The target is pyrimidine 5'-nucleotidase from viral metagenome, possibly a single domain of it, and the binder is an 86-residue minibinder.

Target sequence: MNYIFDLDFTLYSNYDINKSTDTKFYKSFKEKQFLNKLLNQLKLKNKLYIFSNGNKNHVDYVIKKMKMKTLFEDTANRDEYSKFPKPDIRAYKYVIKKFKLDKNIETFFFEDTIENLETAKKMGWVTVFINNDKISKKKLERYNFIDYKFSCIEQALIFLINKFDNK

Starting binder sequence: MLVSFKELENNKELKKEKIEEYKELSKKSKAFKLIYNFLSSVKIKDSGVMPVRFYNLMKEYAKDNPEELESIQDILLDLLKSRKEV

The two are predicted to dock like this:
Amino acid sequence: MNYIFDLDFTLYSNYDINKSTDTKFYKSFKEKQFLNKLLNQLKLKNKLYIFSNGNKNHVDYVIKKMKMKTLFEDTANRDEYSKFPKPDIRAYKYVIKKFKLDKNIETFFFEDTIENLETAKKMGWVTVFINNDKISKKKLERYNFIDYKFSCIEQALIFLINKFDNK
Amino acid sequence: MLVSFKELENNKELKKEKIEEYKELSKKSKAFKLIYNFLSSVKIKDSGVMPVRFYNLMKEYAKDNPEELESIQDILLDLLKSRKEV
Repeated sequence: MNYIFDLDFTLYSNYDINKSTDTKFYKSFKEKQFLNKLLNQLKLKNKLYIFSNGNKNHVDYVIKKMKMKTLFEDTANRDEYSKFPKPDIRAYKYVIKKFKLDKNIETFFFEDTIENLETAKKMGWVTVFINNDKISKKKLERYNFIDYKFSCIEQALIFLINKFDNK
Repeated sequence: MLVSFKELENNKELKKEKIEEYKELSKKSKAFKLIYNFLSSVKIKDSGVMPVRFYNLMKEYAKDNPEELESIQDILLDLLKSRKEV
């Protein structure tokens, strides 16, 4: 299957980084070893991608600091879709071409931003919400385009590996 | 030897056998003590969420036992693997 990840506040949380200044923010990125072990396991049977609204320098810096560069088949960043970032459908059409996604293979999309998941659902992707901001279950009930909800990326990967990757 | 969560969910006799094996391993390993106690308390009908519940238990346990975190994480990863050879 194809696994497409947002980067910021999806592959790391508010608790992993220091947002008080830009300098402290970028210095706080480090490897999340258990996450990288889960991603390595998922990669054995699946292709992994990053689809980010961060610019190229940001995406490249973060995946280097988190030691994730070799985990992903390809990445996409804001500099590639310029005026039509997520949730604009044109960004999703762009990454389908860039990543050479086969329409007959199921695609999972992981995001912390609800509007970005709505567009992904329209593309026929399975939508996985990473509830980094701890939005209540009652508030989330109205979003019928969210297929799965988890508190963090590790929970999402553990659940999905157990459910789908043992086949 | 570890079997996956999926295998444990699908076979009650295997689960009983592995609980006894993990009980013996728990005498030498705090990590196996945690998995033994978890599997002894979990209901089979909670299938699909068992791995996430163990992960959450592991995180709480590691707050007071940080030296055990890596070995418990390795057990969790082994419990996620299929029994079929790759």

Every structure and every change in binding described here is the output of a computational model; none has been observed in an experiment.

## Trial 1: Q73->E

If the binder's Q73, on helix 4, were mutated to glutamate, would you call the result a stronger or weaker binder?

Neither; it is predicted to be comparable to before, so the parent sequence stays as it is. Q73 rests against the target's F34, and E73 does the same. The likely reason for the tie is that the two side chains are close in size, and the added negative charge finds no new partner.

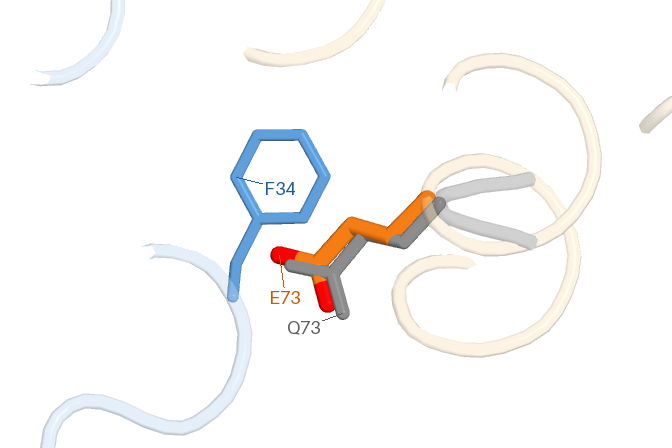
Close-up of Q73->E beside the target's F34, with the old side chain in gray, the new one in orange and the target in blue. Throughout, dashed lines are the polar contacts of just the one model drawn; the text counts only contacts that most of the models share.

## Trial 2: N56->D + Q73->E + D78->E + S82->G

Does the combination of N56->D on helix 3, Q73->E and D78->E on helix 4, and S82->G in the loop after it leave binding intact?

Yes, and it is predicted to improve it. All four mutations are carried forward into a new parent sequence. D56 keeps the hydrogen bond that N56 made to the target's Q155, E73 still lies against F34, and position 78 has no lasting target contact either way. At position 82, serine's backbone hydrogen bond to N166 disappears and glycine leaves only a faint contact there. The contacts therefore don't explain the gain. Q73->E alone made no real difference, but nothing separates the other three, so none can be credited.

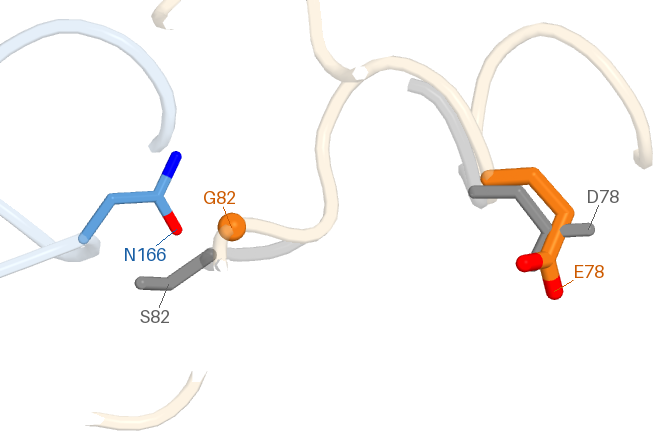
Close-up of S82->G and D78->E, with the target's N166.

## Trial 3: L80->Y

Assume L80, near the end of helix 4, were mutated to tyrosine. Is binding to the target predicted to drop?

Yes, predicted to drop, and by a large margin, so L80 stays. In the parent sequence, L80 sits against the target's I158 and N162, and its backbone hydrogen-bonds to N166. With Y80 the model no longer settles on a reliable placement, so no new contacts can be read. A plausible reason is size: tyrosine is bulkier than leucine and may not fit the same space.

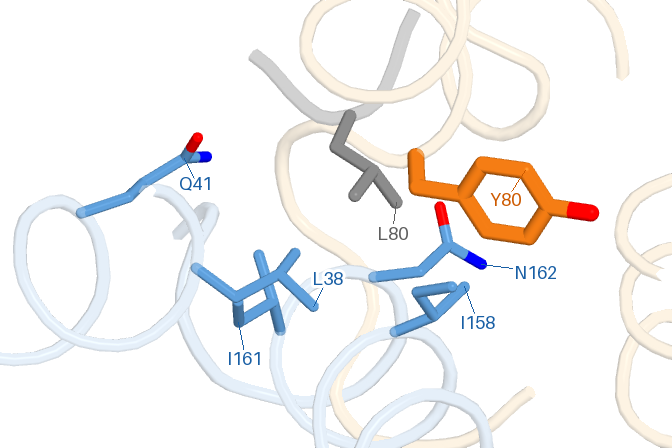
Close-up of L80->Y, the variant laid onto the earlier design's pose, with the target's L38, Q41, I158, I161 and N162.

## Trial 4: V52->E

Would V52->E, in the middle of helix 3, help or hurt the interaction with the target?

Hurt, according to the prediction, so the candidate is set aside. V52 nestles against the target's Q155 and F159. E52 makes only glancing contact with those two and with I158. The likely problem is polarity: a charged side chain is a poor partner for the aromatic F159, where a small nonpolar one sits comfortably.

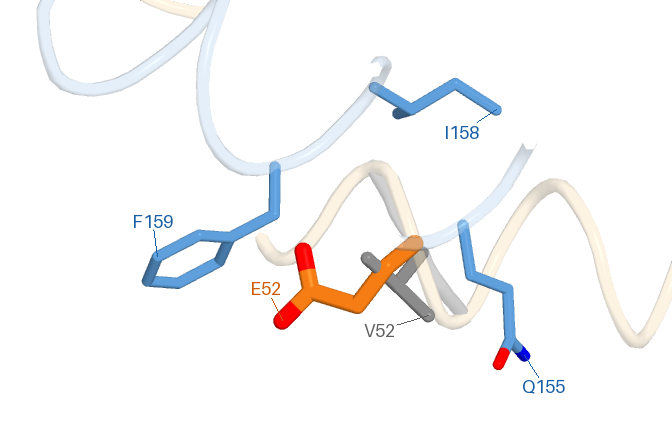
Close-up of V52->E, with the target's Q155, I158 and F159.

## Trial 5: E9->Y

If E9, in a loop near the start of the binder, were mutated to tyrosine, would you call the result a stronger or weaker binder?

Neither; the two are predicted to be about level, and E9 is kept. E9 has only a slight contact with the target's N162, and Y9 has no lasting contact at all. With so little at stake here, a small effect is what one would expect.

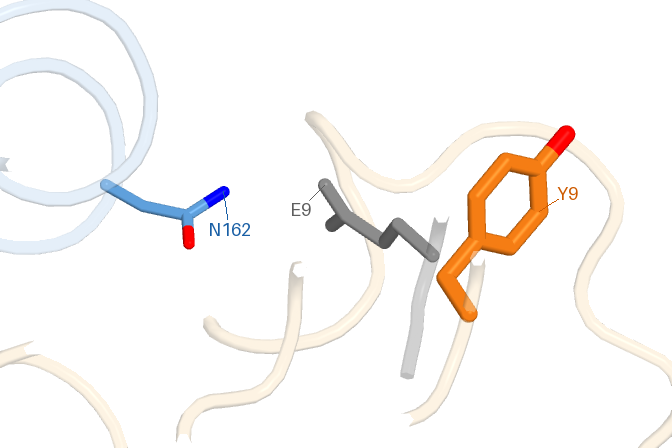
Close-up of E9->Y, with the target's N162.

## Trial 6: V52->S

Does V52->S, a second mutation at this helix 3 position, leave binding intact?

No, it is predicted to impair binding severely, and V52 remains in the parent sequence. Valine's contacts with the target's Q155 and F159 have no dependable replacement, because the model cannot place S52 with confidence. Like glutamate, serine is polar and gives up valine's nonpolar surface, which may be the shared fault. Why the smaller serine fares even worse than the charged glutamate is not something the contacts explain.

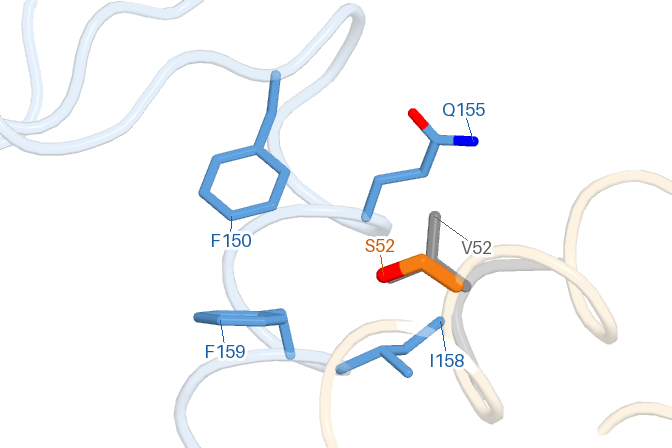
Close-up of V52->S, with the target's F150, Q155, I158 and F159.

## Trial 7: K6->Q

Assume K6, in the loop near the binder's start, were mutated to glutamine. Is binding to the target predicted to drop?

No, it is predicted to stay level, and the parent sequence keeps its lysine. K6 only grazes the target's N162, K163 and N166. Q6 gains a hydrogen bond from its side chain to the backbone of N162, yet that brings no predicted benefit. One added polar contact at the edge is apparently not enough to matter.

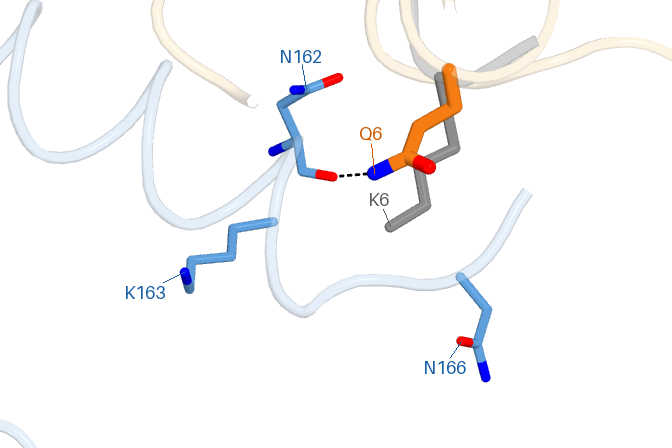
Close-up of K6->Q, with the target's N162, K163 and N166.

## Trial 8: K6->E

Would K6->E, which reverses the charge at that same loop position, help or hurt the interaction with the target?

Hurt, by the model's estimate, so K6 stays. This may surprise, because E6 forms a salt bridge with the target's K167, whereas K6 has only light contacts with N162, K163 and N166. Opposite charges attract, but here the pairing does not bring a better prediction, and the contacts don't show why.

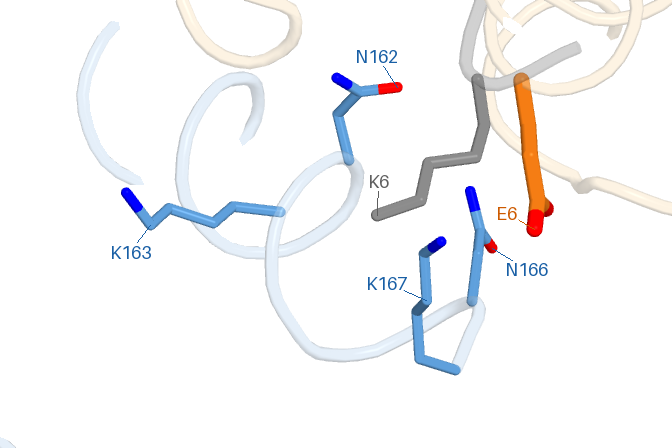
Close-up of K6->E, with the target's N162, K163, N166 and K167.

## Trial 9: P51->M

If P51, in the first half of helix 3, were mutated to methionine, would you call the result a stronger or weaker binder?

Stronger, and by a large predicted margin, so M51 joins the parent sequence. P51 leans on the target's N162 alone, while M51 covers both N162 and I158. Methionine's longer nonpolar side chain probably suits the greasy surface of I158. Other contacts shift too: S4 hydrogen-bonds to N166, and K6 lies against N166 while its side chain hydrogen-bonds to the backbone of K163. In exchange, L80 loses its backbone hydrogen bond to N166.

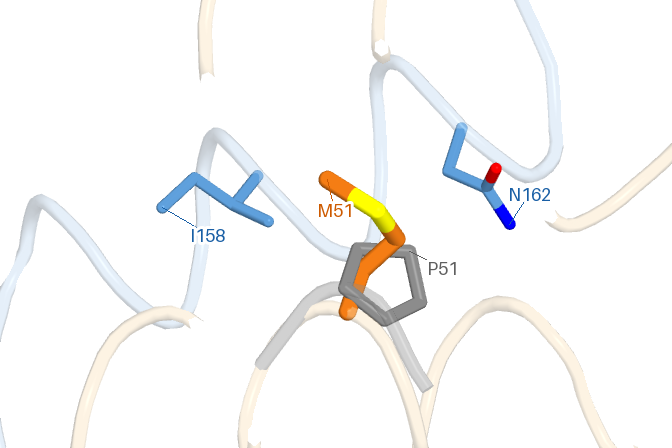
Close-up of P51->M, with the target's I158 and N162.

## Trial 10: L77->N

Does L77->N, on helix 4, leave binding intact?

No, it is predicted to impair binding badly, and L77 is retained. L77 fits against the target's F34, K37 and L38. With N77, the model offers no trustworthy placement. Asparagine is polar and shorter in reach, so it probably cannot replace leucine's nonpolar contact with F34 and L38.

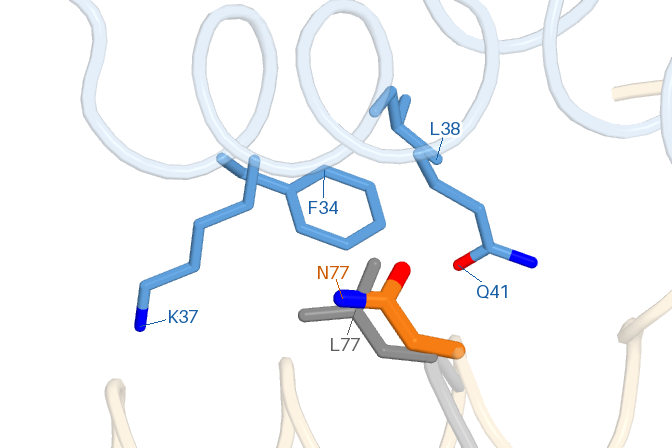
Close-up of L77->N, the variant laid onto the earlier design's pose, with the target's F34, K37, L38 and Q41.

## Trial 11: V49->D + Y55->L + E73->L + L77->K

Assume V49->D and Y55->L on helix 3 were introduced together with E73->L and L77->K on helix 4. Is binding to the target predicted to drop?

Yes, predicted to drop sharply, and all four mutations are left out. Beforehand, V49 lightly touches the target's F159, Y55 lies against F34, E154, Q155 and I158, E73 meets F34, and L77 covers F34, K37 and L38. Afterwards none of the four has a reliable placement. One plausible contributor is L77->K, which puts a positive charge near the target's K37, but the blame cannot be divided among mutations made together.

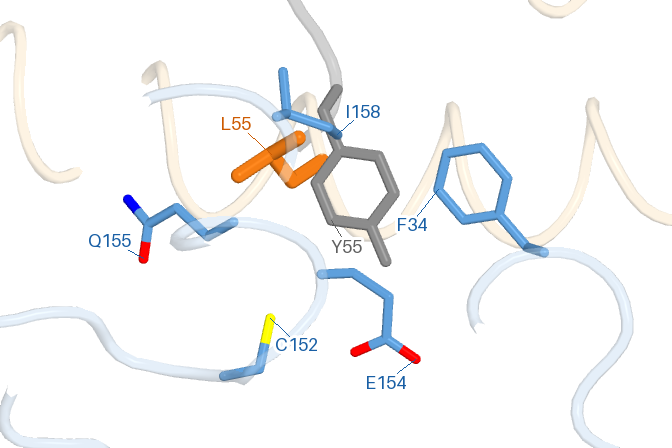
Close-up of Y55->L, with the target's F34, C152, E154, Q155 and I158.

## Trial 12: L34->F

Would L34->F, on the binder's own helix 2, help or hurt the interaction with the target?

Help, the model predicts, and F34 enters the parent sequence. Neither the old nor the new side chain has a lasting target contact, so any effect must be indirect. Elsewhere, the binder's L76 now also reaches the target's I158, while S4 loses its hydrogen bond to N166 and K6 its contact with that residue. Perhaps the larger aromatic ring subtly shifts how the binder sits, but the contacts don't settle it.

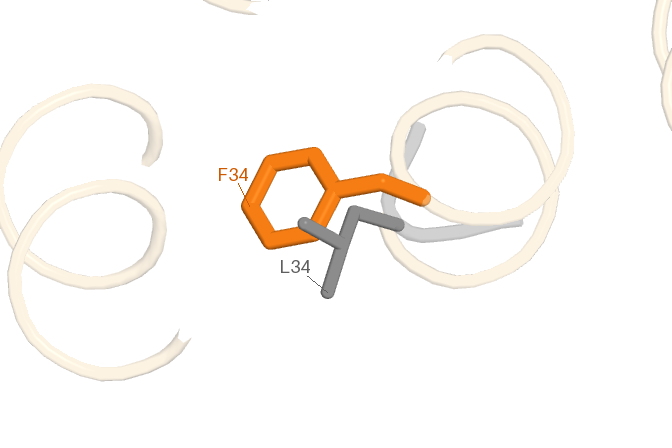
Close-up of L34->F on the binder, where no target residue is close enough to be drawn.

## Trial 13: Y55->A

If Y55, on helix 3, were mutated to alanine, would you call the result a stronger or weaker binder?

Weaker, by a large predicted margin, so Y55 is kept. The tyrosine spans the target's F34, E154, Q155 and I158; A55 retains only a trace of contact with I158. S4 regains a hydrogen bond to N166, but that does not make up the difference. Alanine is probably just too small to fill the space the aromatic ring occupied.

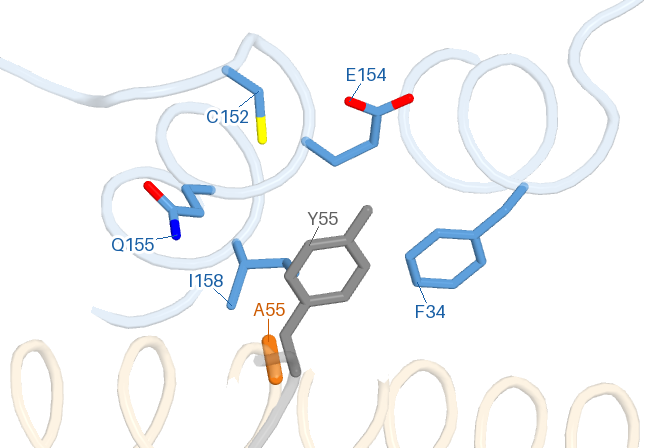
Close-up of Y55->A, with the target's F34, C152, E154, Q155 and I158.

## Trial 14: D74->A

Does D74->A, on helix 4, leave binding intact?

Yes, essentially untouched, according to the prediction, though D74 stays in the parent sequence. In the starting design D74 formed a salt bridge with the target's K37, but by now the two have only a weak contact, and A74 has none. Little was left to lose, which fits the level result.

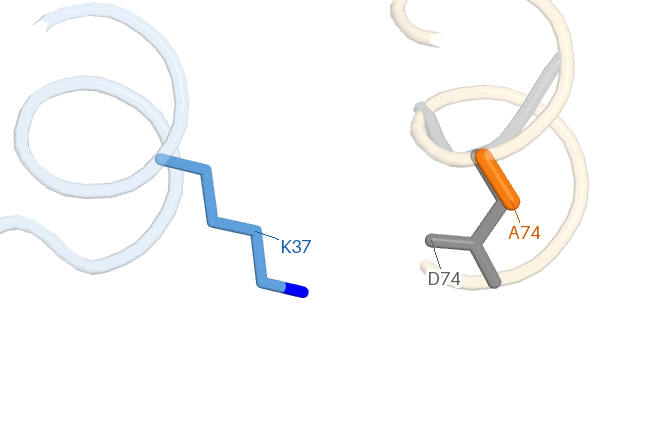
Close-up of D74->A, with the target's K37.

## Trial 15: D46->N

Assume D46, in the loop before helix 3, were mutated to asparagine. Is binding to the target predicted to drop?

No, it is predicted to stay level, and the parent sequence is unchanged. Both D46 and N46 just brush the target's F159. The side chains are similar in size, and the lost charge had no evident partner.

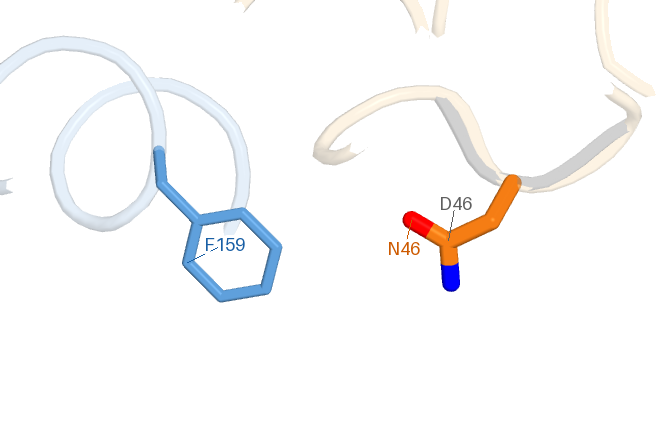
Close-up of D46->N, with the target's F159.

## The overall best

Which candidate comes out ahead? It is the one from trial 12, carrying L34->F, P51->M, N56->D, Q73->E, D78->E and S82->G. It is predicted to bind far better than the starting design.

Final binder sequence: MLVSFKELENNKELKKEKIEEYKELSKKSKAFKFIYNFLSSVKIKDSGVMMVRFYDLMKEYAKDNPEELESIEDILLELLKGRKEV

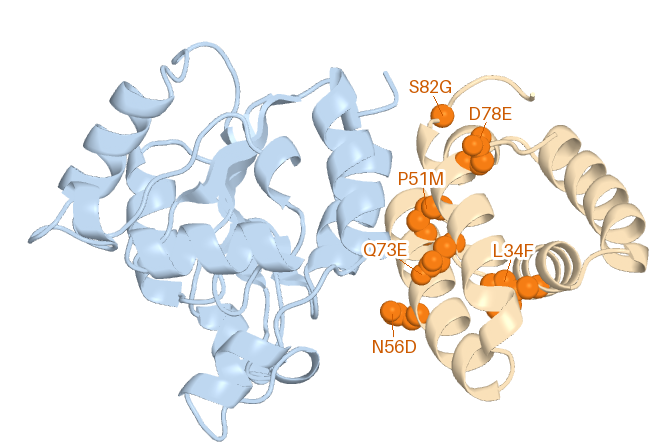
The whole final complex, with the target in pale blue, the binder in pale orange and the side chains that differ from the start as orange spheres.

## What this target wants from a binder

Which positions carry the interface? The predictions point to helices 3 and 4 of the binder, which lie against a largely nonpolar patch on the target around F34, L38, I158 and F159.

What does each position need? On helix 3, they favor a long nonpolar side chain at 51, valine at 52 and a large aromatic one at 55. On helix 4, they favor leucine at 77 and 80. D56 keeps a hydrogen bond to Q155, though its own share of the gain is unknown.

What should be avoided? Polar replacements at 52 and 77, shrinking Y55 to alanine, and tyrosine at 80. Swapping K6 for glutamate is also disfavored, despite the salt bridge it forms. Positions 9, 46 and 74 look tolerant of the single changes tried, as does 73 for glutamine or glutamate. L34->F is a reminder that a residue away from the target can matter too, even when the contacts don't say how.